Side-chain swaps in a nanobody directed at the toxin ParE from Duganella sp. CF402

The target was the plasmid stabilization system protein ParE from Duganella sp. CF402, possibly one domain of it. ParE proteins are the toxin half of bacterial toxin-antitoxin pairs. The binder was a nanobody of 117 residues. All structures and binding changes described here are the output of computational models; none was measured in an experiment. Residues are numbered sequentially along each chain, not by an antibody scheme.

Target sequence: MVPSGNGAPAKLVIHWSPQAKQALSDTLLRIDQQDPRTSRLVLQRLERVLAVLAVRPELGTQVSRTGFRRFFIPKTGHYIDYRILGDEILISKWRRLTRRRKN

Starting nanobody sequence: QVQLVESGGGLVQAGDSLRLSCAASGRTSSIRSMGWFRQAPGKERERVASIIVLVGLTDYADSVKGRFTISRDNAKRTLYLQMNTLKPEDTAVYYCAAEDYSGNLYWGQGTQVTVSS

Here is the predicted structure of the unmutated complex.
């Protein structure tokens, strides 16, 4: 009746919002037209980040909106925004990293 | 180093449904995308549907949109093609394919689908 409780730490299930899927799709399509090897690398780097976040979802930086976190995807110039919802992660955005203007 | 085995083909009548399965084994963690292709006698092999494994992004050939659905059970590492409202022109050998992150392509041996009127 009660779960044994002796398994490995639970991995959170990752879901993508339709908007985030579309944004990623647009990025991959643009890159594939130039260099398919680069789009494969982007997905590989994304996969590595998601594997880490599934176990340690708190690692992303909290952003100004309550409950949302941000994580940079190394060497891609992009980041994801996500929320932790119980035992799930919802990826809400895939966006190009922009720089604030400096003096 | 990825092996793909299709199943679920057969002979059906127009309007029927079929579900194809493709079991993946080997170094399946390296798979970037999977898809279904088909080849009718005397014709070139054509892409039917594809999926990017990490995200679940799908794409379909125009001739099958709204009738066929590609999906993947990540735990079982199995790719599916649900084929509804089958037509005689869907008759072909259907192949499962996978591409890894290095760009290598892997193919199954195919499963025959025959749709009679």
């Amino acid at each position: 009746m009660v779960p044994s409780g002796n398994g490995a730490p639970a991995k959170l299930v990752i879901h993508w919002s339709p908007q985030a899927k579309q944004a990623l799709s647009d990025t991959l399509l643009r890159i594939d037209q130039q260099d398919p090897r680069t789009s494969r690398l982007v997905l590989q780097r994304l996969e590595r980040v998601l594997a880490v976040l599934a176990v340690r979802p708190e690692l992303g930086t909290q952003v100004s909106r309550t409950g949302f976190r941000r994580f940079f995807i190394p060497k891609t110039g992009h980041y994801i925004d996500y929320r932790i919802l119980g035992d799930e992660i919802l990826i809400s955005k895939w966006r190009r990293l922009t720089r604030r203007r400096k003096n | 180093q990825v092996q793909l085995v299709e199943s679920g083909g057969g002979l059906v009548q127009a309007g029927d449904s079929l579900r194809l399965s493709c079991a993946a084994s080997g170094r399946t963690s390296s798979i970037r995308s999977m898809g279904w292709f088909r080849q009718a006698p005397g014709k070139e092999r054509e892409r039917v549907a594809s999926i990017i494994v990490l995200v679940g992004l799908t794409d379909y050939a125009d001739s099958v949109k709204g009738r066929f659905t590609i999906s993947r059970d990540n735990a079982k590492r199995t790719l599916y093609l649900q084929m509804n409202t089958l037509k005689p022109e869907d008759t072909a050998v259907y192949y499962c394919a996978a591409e890894d992150y290095s760009g290598n392509l892997y193919w199954g041996q195919g499963t025959q689908v025959t749709v009679s009127s």

In its modelled pose, the starting design sat on a largely helical face of the target, formed by K21, L24, S25, L28, R40, L43, Q44, L46, E47 and L50, with W16 contributed by a strand. Binder CDR2 supplied most of the greasy contact: I52 lay against L43, L54 against L46, E47 and L50, V55 against W16 and L24, and L57 against K21 and S25. Around target R40, binder E99 (CDR3) formed a salt bridge, Y101 (CDR3) made a hydrogen bond through its backbone while covering L43 and Q44, and R32 (CDR1) rested on R40 and L43. This design was the first reference. Each candidate was compared with the reference of its moment, and replaced it only where stated.

1. Annotation for S102D: predicted affinity-reducing. S102 sat in CDR3 of the binder, at the margin of the interface, with only slight contact to target R40. The swap put an acid near that arginine, which on charge alone might have been expected to help. The model could not place the new side chain reliably, and the contacts do not explain the decline. The reference was unchanged.

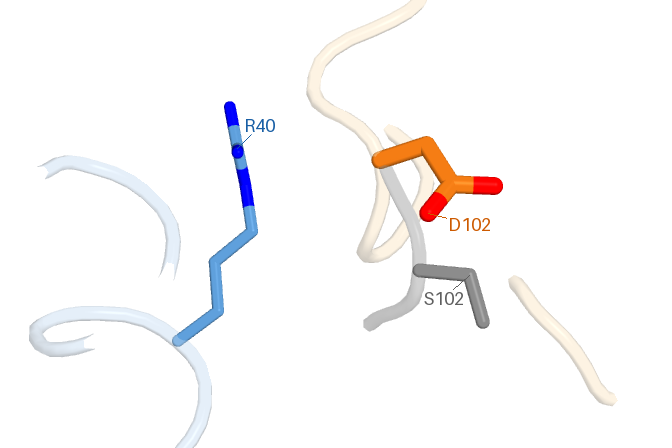
Close-up of S102D, with the old side chain in gray, the new one in orange and target residue R40 in blue. Throughout, dashed lines are the polar contacts of just the one model drawn; a bond that most other predictions lack is treated as absent in the text.

2. Affinity annotation (D100F/Y101P): a predicted decline from the reference. Both residues were in binder CDR3. D100 only grazed target R40, whereas Y101 bonded to R40 through its backbone and covered L43 and Q44. Proline has no backbone N-H and no aromatic ring, so the second swap may have cost contact here, but the pair was not separated. No dependable pose was obtained, and the reference stayed in place.

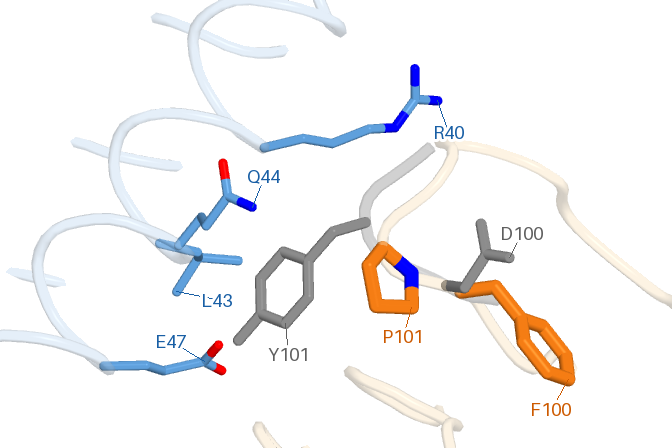
Close-up of D100F/Y101P with target residues R40, L43, Q44 and E47.

3. All told, the Y101N variant was predicted to bind the target more weakly. This candidate changed Y101 alone, replacing a large aromatic side chain over target L43 and Q44 with a small polar amide. The likely reason is lost contact area, particularly against the greasy L43. The new contacts could not be assigned with confidence, and the earlier design was retained.

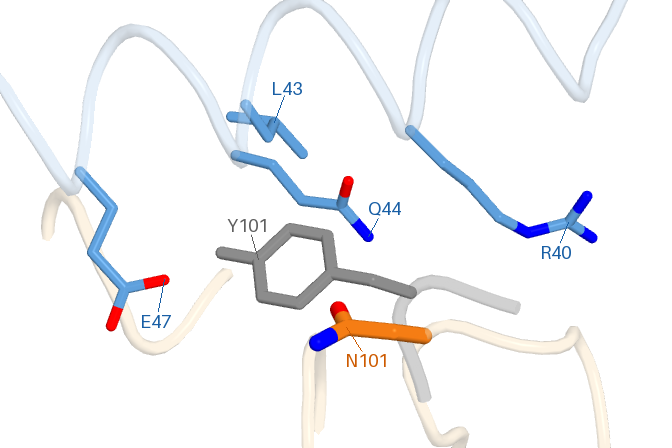
Close-up of Y101N with target residues R40, L43, Q44 and E47.

4. When V55R was introduced into the reference, predicted binding to the target declined. V55, in binder CDR2, had been a compact greasy side chain against target W16 and L24. Arginine is long and charged, and probably suited that nonpolar pair poorly. Its position in the complex remained uncertain. The swap was not carried forward.

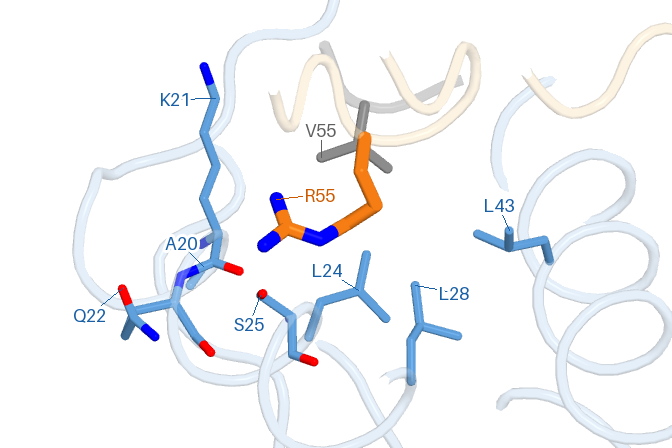
Close-up of V55R, laid onto the pose of the earlier design, with target residues A20, K21, Q22, L24, S25, L28 and L43.

5. In the presence of V55S, binding to the target appeared diminished in the prediction. The same CDR2 position was tested here with a small, uncharged side chain. Serine is smaller and more polar than valine, so it presumably offered less greasy contact to W16 and L24. As with arginine, no trustworthy placement emerged, and V55 was kept.

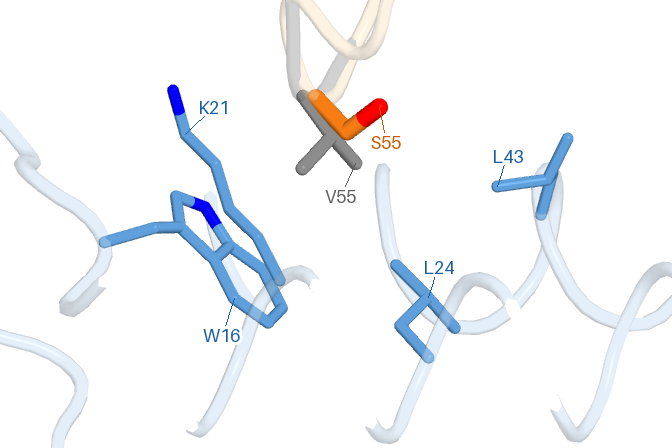
Close-up of V55S, laid onto the pose of the earlier design, with target residues W16, K21, L24 and L43.

6. Annotation for V53L/L57I: predicted affinity-enhancing. Both swaps exchanged one greasy CDR2 side chain for another. Residue 53 had no steady contact with the target before or after. At 57, leucine had covered target K21 and S25; isoleucine kept both and added L24. That extra nonpolar contact may have contributed, but the two swaps were not tested apart. Both were carried forward in the new reference, in which L54 also reached target L43.

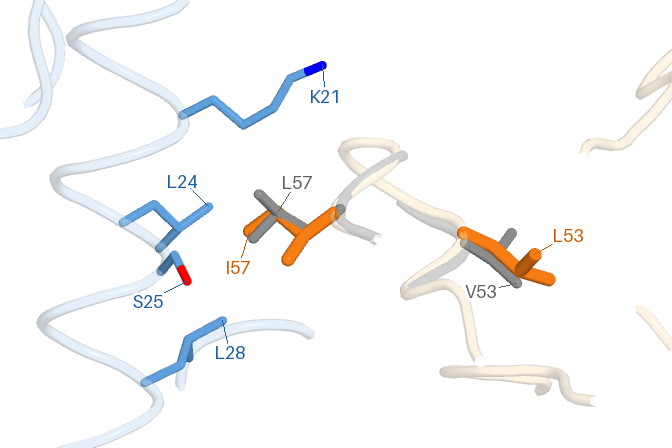
Close-up of V53L/L57I with target residues K21, L24, S25 and L28.

7. Affinity annotation (S29R/L54M/G103E): a large predicted decline from the reference. S29 (CDR1) had lain at the edge near target E47, and G103 (CDR3) near R40. L54 (CDR2) was far more engaged, covering L43, L46, E47 and L50. The two charged newcomers each faced a target residue of opposite charge, so simple electrostatics does not account for the loss. None of the three could be positioned confidently or assigned the blame, and the reference stood.

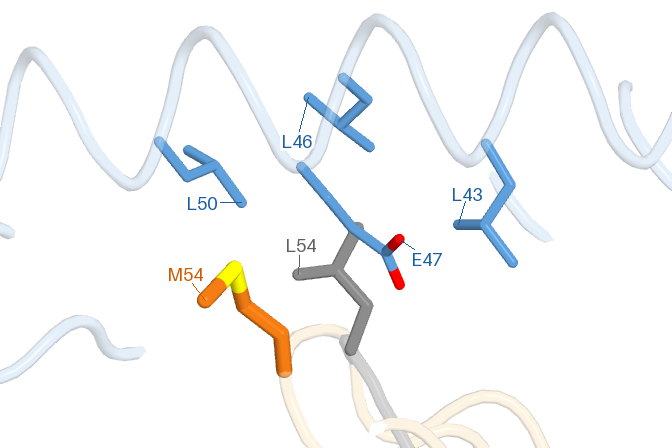
Close-up of L54M with target residues L43, L46, E47 and L50.

8. All told, the R32M/L54Y/V55E variant was predicted to bind the target much more weakly. R32 (CDR1) had rested on target R40 and L43, L54 on the greasy patch around L46 and L50, and V55 on W16 and L24. An acid at 55 was probably unwelcome beside those last two nonpolar residues, in keeping with the other polar swaps there. The shares of R32M and L54Y remain unknown. All three were dropped.

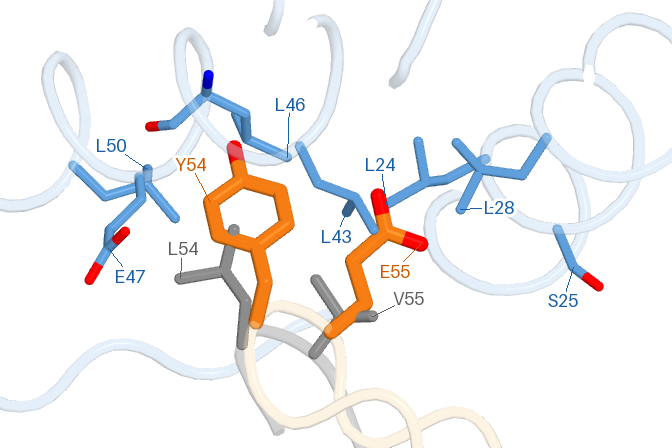
Close-up of L54Y/V55E, laid onto the pose of the earlier design, with target residues L24, S25, L28, L43, L46, E47 and L50.

9. When L54M/I57K/Y101F was introduced into the reference, predicted binding to the target declined sharply. L54 and I57 belonged to the greasy CDR2 surface, and Y101 to the CDR3 contact with R40, L43 and Q44. Lysine at 57 brought a positive charge close to target K21, so repulsion is one plausible contributor. The three effects could not be separated, and the model settled on no reliable arrangement. The reference was kept.

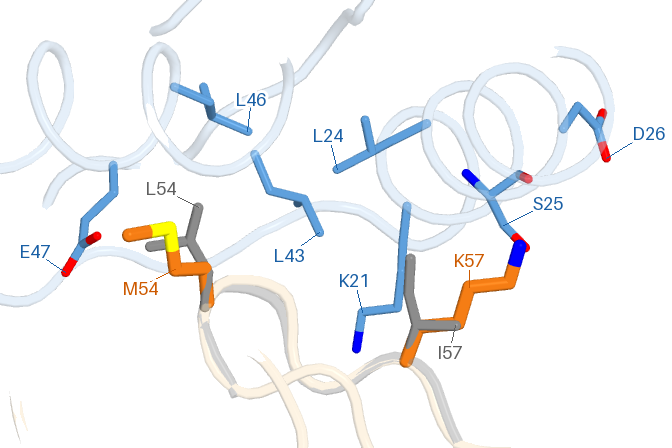
Close-up of L54M/I57K, laid onto the pose of the earlier design, with target residues K21, L24, S25, D26, L43, L46 and E47.

10. In the presence of G103D, binding to the target appeared greatly diminished in the prediction. G103, in binder CDR3, had made only marginal contact with target R40. Aspartate placed a negative charge near that arginine, yet no benefit was predicted. Glycine has no side chain, so the added bulk may have been poorly tolerated, although the uncertain pose cannot confirm this. G103 was retained.

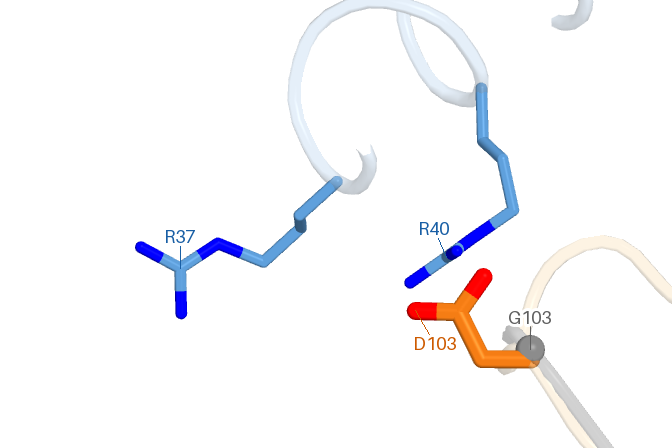
Close-up of G103D, laid onto the pose of the earlier design, with target residues R37 and R40.

11. Annotation for Y101F: predicted affinity-reducing. This single swap kept the aromatic ring of the CDR3 residue and removed only its hydroxyl. The ring had covered target L43 and Q44, while the hydrogen bond to R40 came from the backbone. The decline suggests that the polar hydroxyl mattered, though no confident new contacts were available to show how. Y101 remained in the reference.

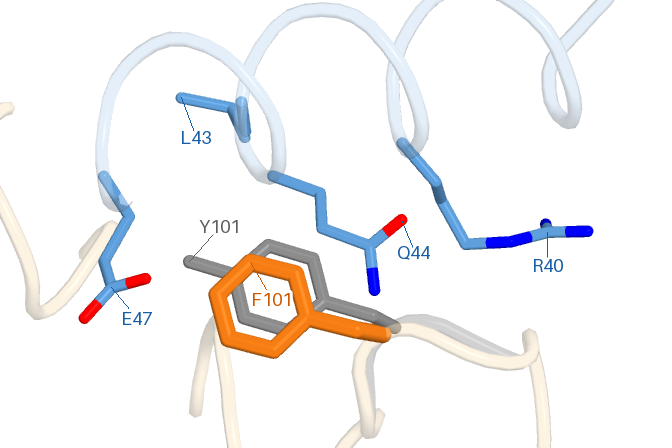
Close-up of Y101F with target residues R40, L43, Q44 and E47.

12. Affinity annotation (R32Y): a large predicted improvement over the reference. The CDR1 residue covered target R40 and L43 both before and after, so the list of its contacts does not distinguish the two side chains. Their chemistry does: arginine had set one positive charge beside another, and tyrosine is neutral and aromatic. Relief of that repulsion is a reasonable inference. R32Y was carried forward, and Y32 became part of the new reference.

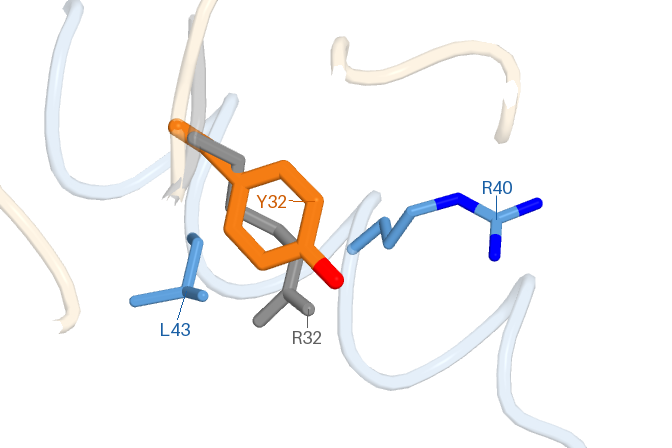
Close-up of R32Y with target residues R40 and L43.

13. All told, the Y32N/I57T variant was predicted to bind the target much more weakly. Y32 (CDR1) had covered target R40 and L43, and I57 (CDR2) had covered K21, L24 and S25. Both replacements were smaller and more polar, which probably reduced nonpolar contact at the two sites. Their separate costs are unknown, and neither could be placed securely. The reference did not change.

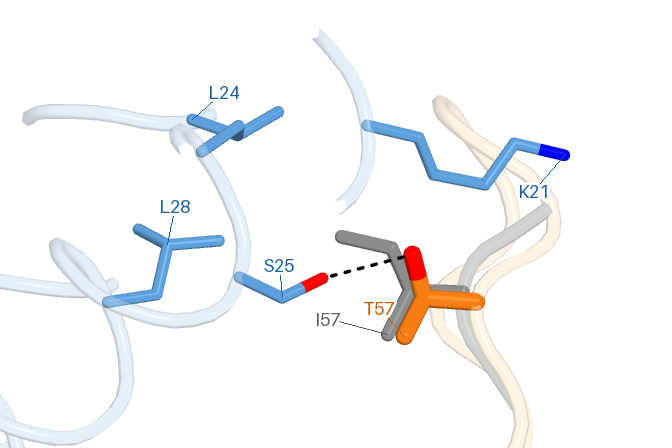
Close-up of I57T with target residues K21, L24, S25 and L28.

14. When Y32W/D100S was introduced into the reference, predicted binding to the target declined sharply. Tryptophan preserved an aromatic side chain at 32 but was larger and lacked the tyrosine hydroxyl. D100S removed a negative charge from a CDR3 position that lightly touched target R40. Either change could have contributed, and the contacts, left unresolved by the model, do not decide between them. Y32 and D100 were both kept.

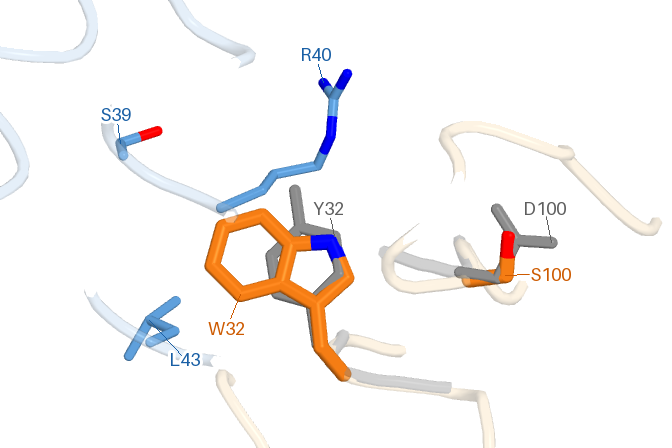
Close-up of Y32W/D100S, laid onto the pose of the earlier design, with target residues S39, R40 and L43.

15. In the presence of Y32F/S102T, binding to the target appeared greatly diminished in the prediction. Phenylalanine differed from Y32 only by the missing hydroxyl, at the CDR1 site facing target R40 and L43. S102T made a modest change at the CDR3 margin near R40. Loss of the hydroxyl may have mattered, but the accompanying swap prevents a firm conclusion. The candidate was set aside.

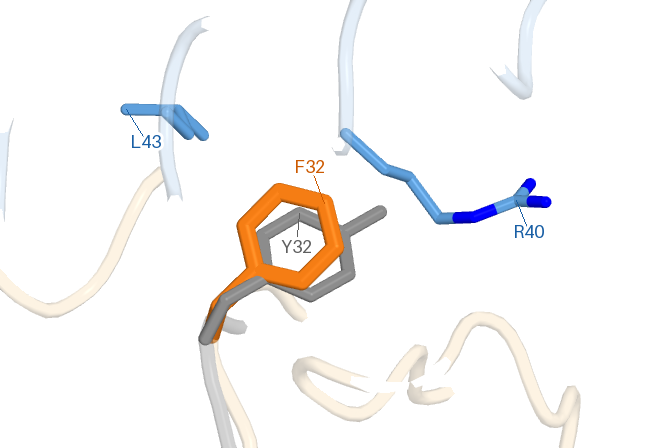
Close-up of Y32F with target residues R40 and L43.

16. Annotation for Y101P/S102D: predicted strongly affinity-reducing. In the reference of this stage, Y101 covered target R40, L43, Q44 and E47, with a hydrogen bond to E47 as well as the backbone bond to R40. Proline could not reproduce the aromatic side chain, a probable source of loss. S102D, at the edge near R40, was changed at the same time, so its share is unclear. Neither swap was adopted.

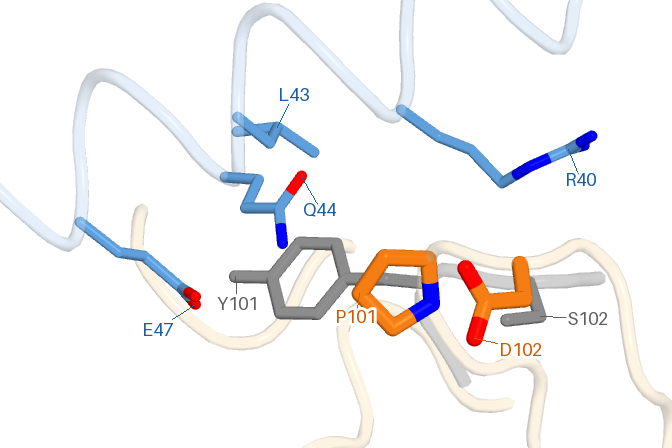
Close-up of Y101P/S102D with target residues R40, L43, Q44 and E47.

17. Affinity annotation (Y32D/I57L/Y101W): a large predicted decline from the reference. Aspartate gave up the aromatic contact of Y32 with target L43, even though its charge was opposite to that of R40. I57L restored the original CDR2 residue, and Y101W kept an aromatic ring in CDR3 but lost the tyrosine hydroxyl. With three contact positions altered and no dependable pose, the decline cannot be divided among them. The reference was retained.

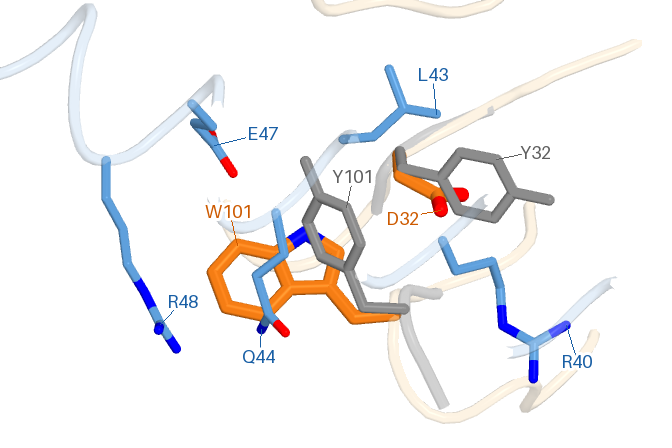
Close-up of Y32D/Y101W, laid onto the pose of the earlier design, with target residues R40, L43, Q44, E47 and R48.

18. All told, the S30G/L54I/S102D variant was predicted to bind the target more strongly. S30 (CDR1) had no steady contact before or after its swap. I54 (CDR2) kept the contacts of leucine with target L46, E47 and L50, and D102 (CDR3) still touched R40 only lightly. V55 lost a contact with K21. These contacts do not explain the gain, which belongs to the set as a whole. All three swaps were carried forward.

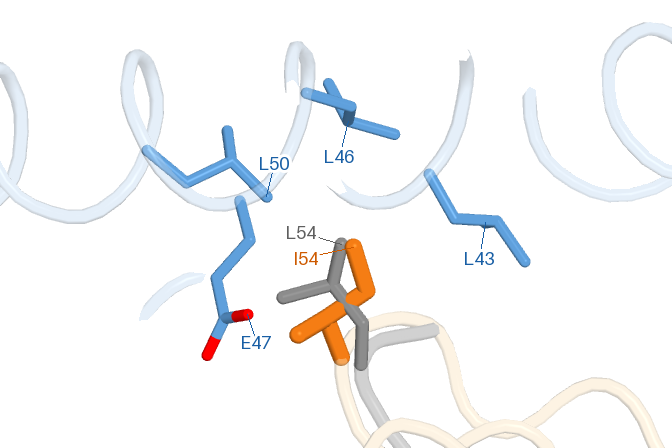
Close-up of L54I with target residues L43, L46, E47 and L50.

The last candidate was therefore the best design overall, with a large predicted improvement over the start. It carried S30G, R32Y, V53L, L54I, L57I and S102D, and its modelled interface was confident.

Final nanobody sequence: QVQLVESGGGLVQAGDSLRLSCAASGRTSGIYSMGWFRQAPGKERERVASIILIVGITDYADSVKGRFTISRDNAKRTLYLQMNTLKPEDTAVYYCAAEDYDGNLYWGQGTQVTVSS

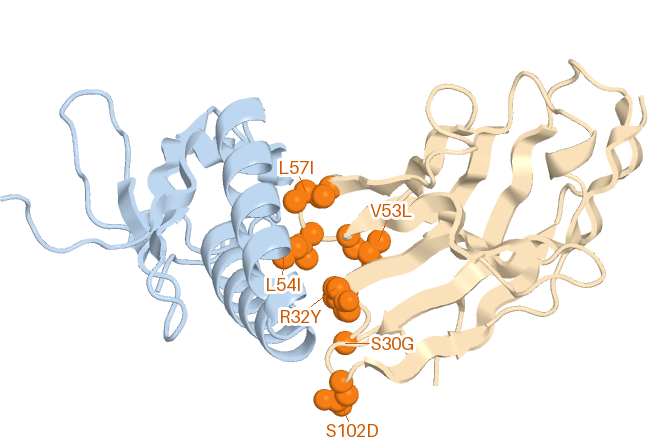
The whole final complex, with the target in pale blue, the binder in pale orange and the side chains that differ from the start shown as orange spheres.

What this target wants from a binder, according to the predictions, is a greasy CDR2 surface bordered by tyrosines and one well-placed acid. At 55, facing W16 and L24, they favor a compact nonpolar side chain: arginine and serine each lowered predicted binding alone, and glutamate did so in company. At 54, over L46, E47 and L50, leucine and isoleucine both appeared in strong designs. Methionine and tyrosine appeared only in weaker ones, always alongside other swaps. At 57, near K21, L24 and S25, isoleucine is favored, with less certainty because every swap there had companions.

Around R40 and L43, tyrosine at 32 has the clearest support, since replacing arginine alone gave a large predicted gain. The alternatives tried later at that position all came with other changes. Tyrosine at 101 is also favored: asparagine and phenylalanine each weakened predicted binding alone, which suggests that both the ring and the hydroxyl count. E99, with its salt bridge to R40, and I52, against L43, were never varied; keeping them is prudent but untested.

The predictions advise against polar or charged side chains facing W16 and L24, and against assuming that any extra acid near R40 will help. G103D was strongly unfavorable alone. S102D was unfavorable alone in the starting design, yet it was part of the final improved set, so its value may depend on its surroundings.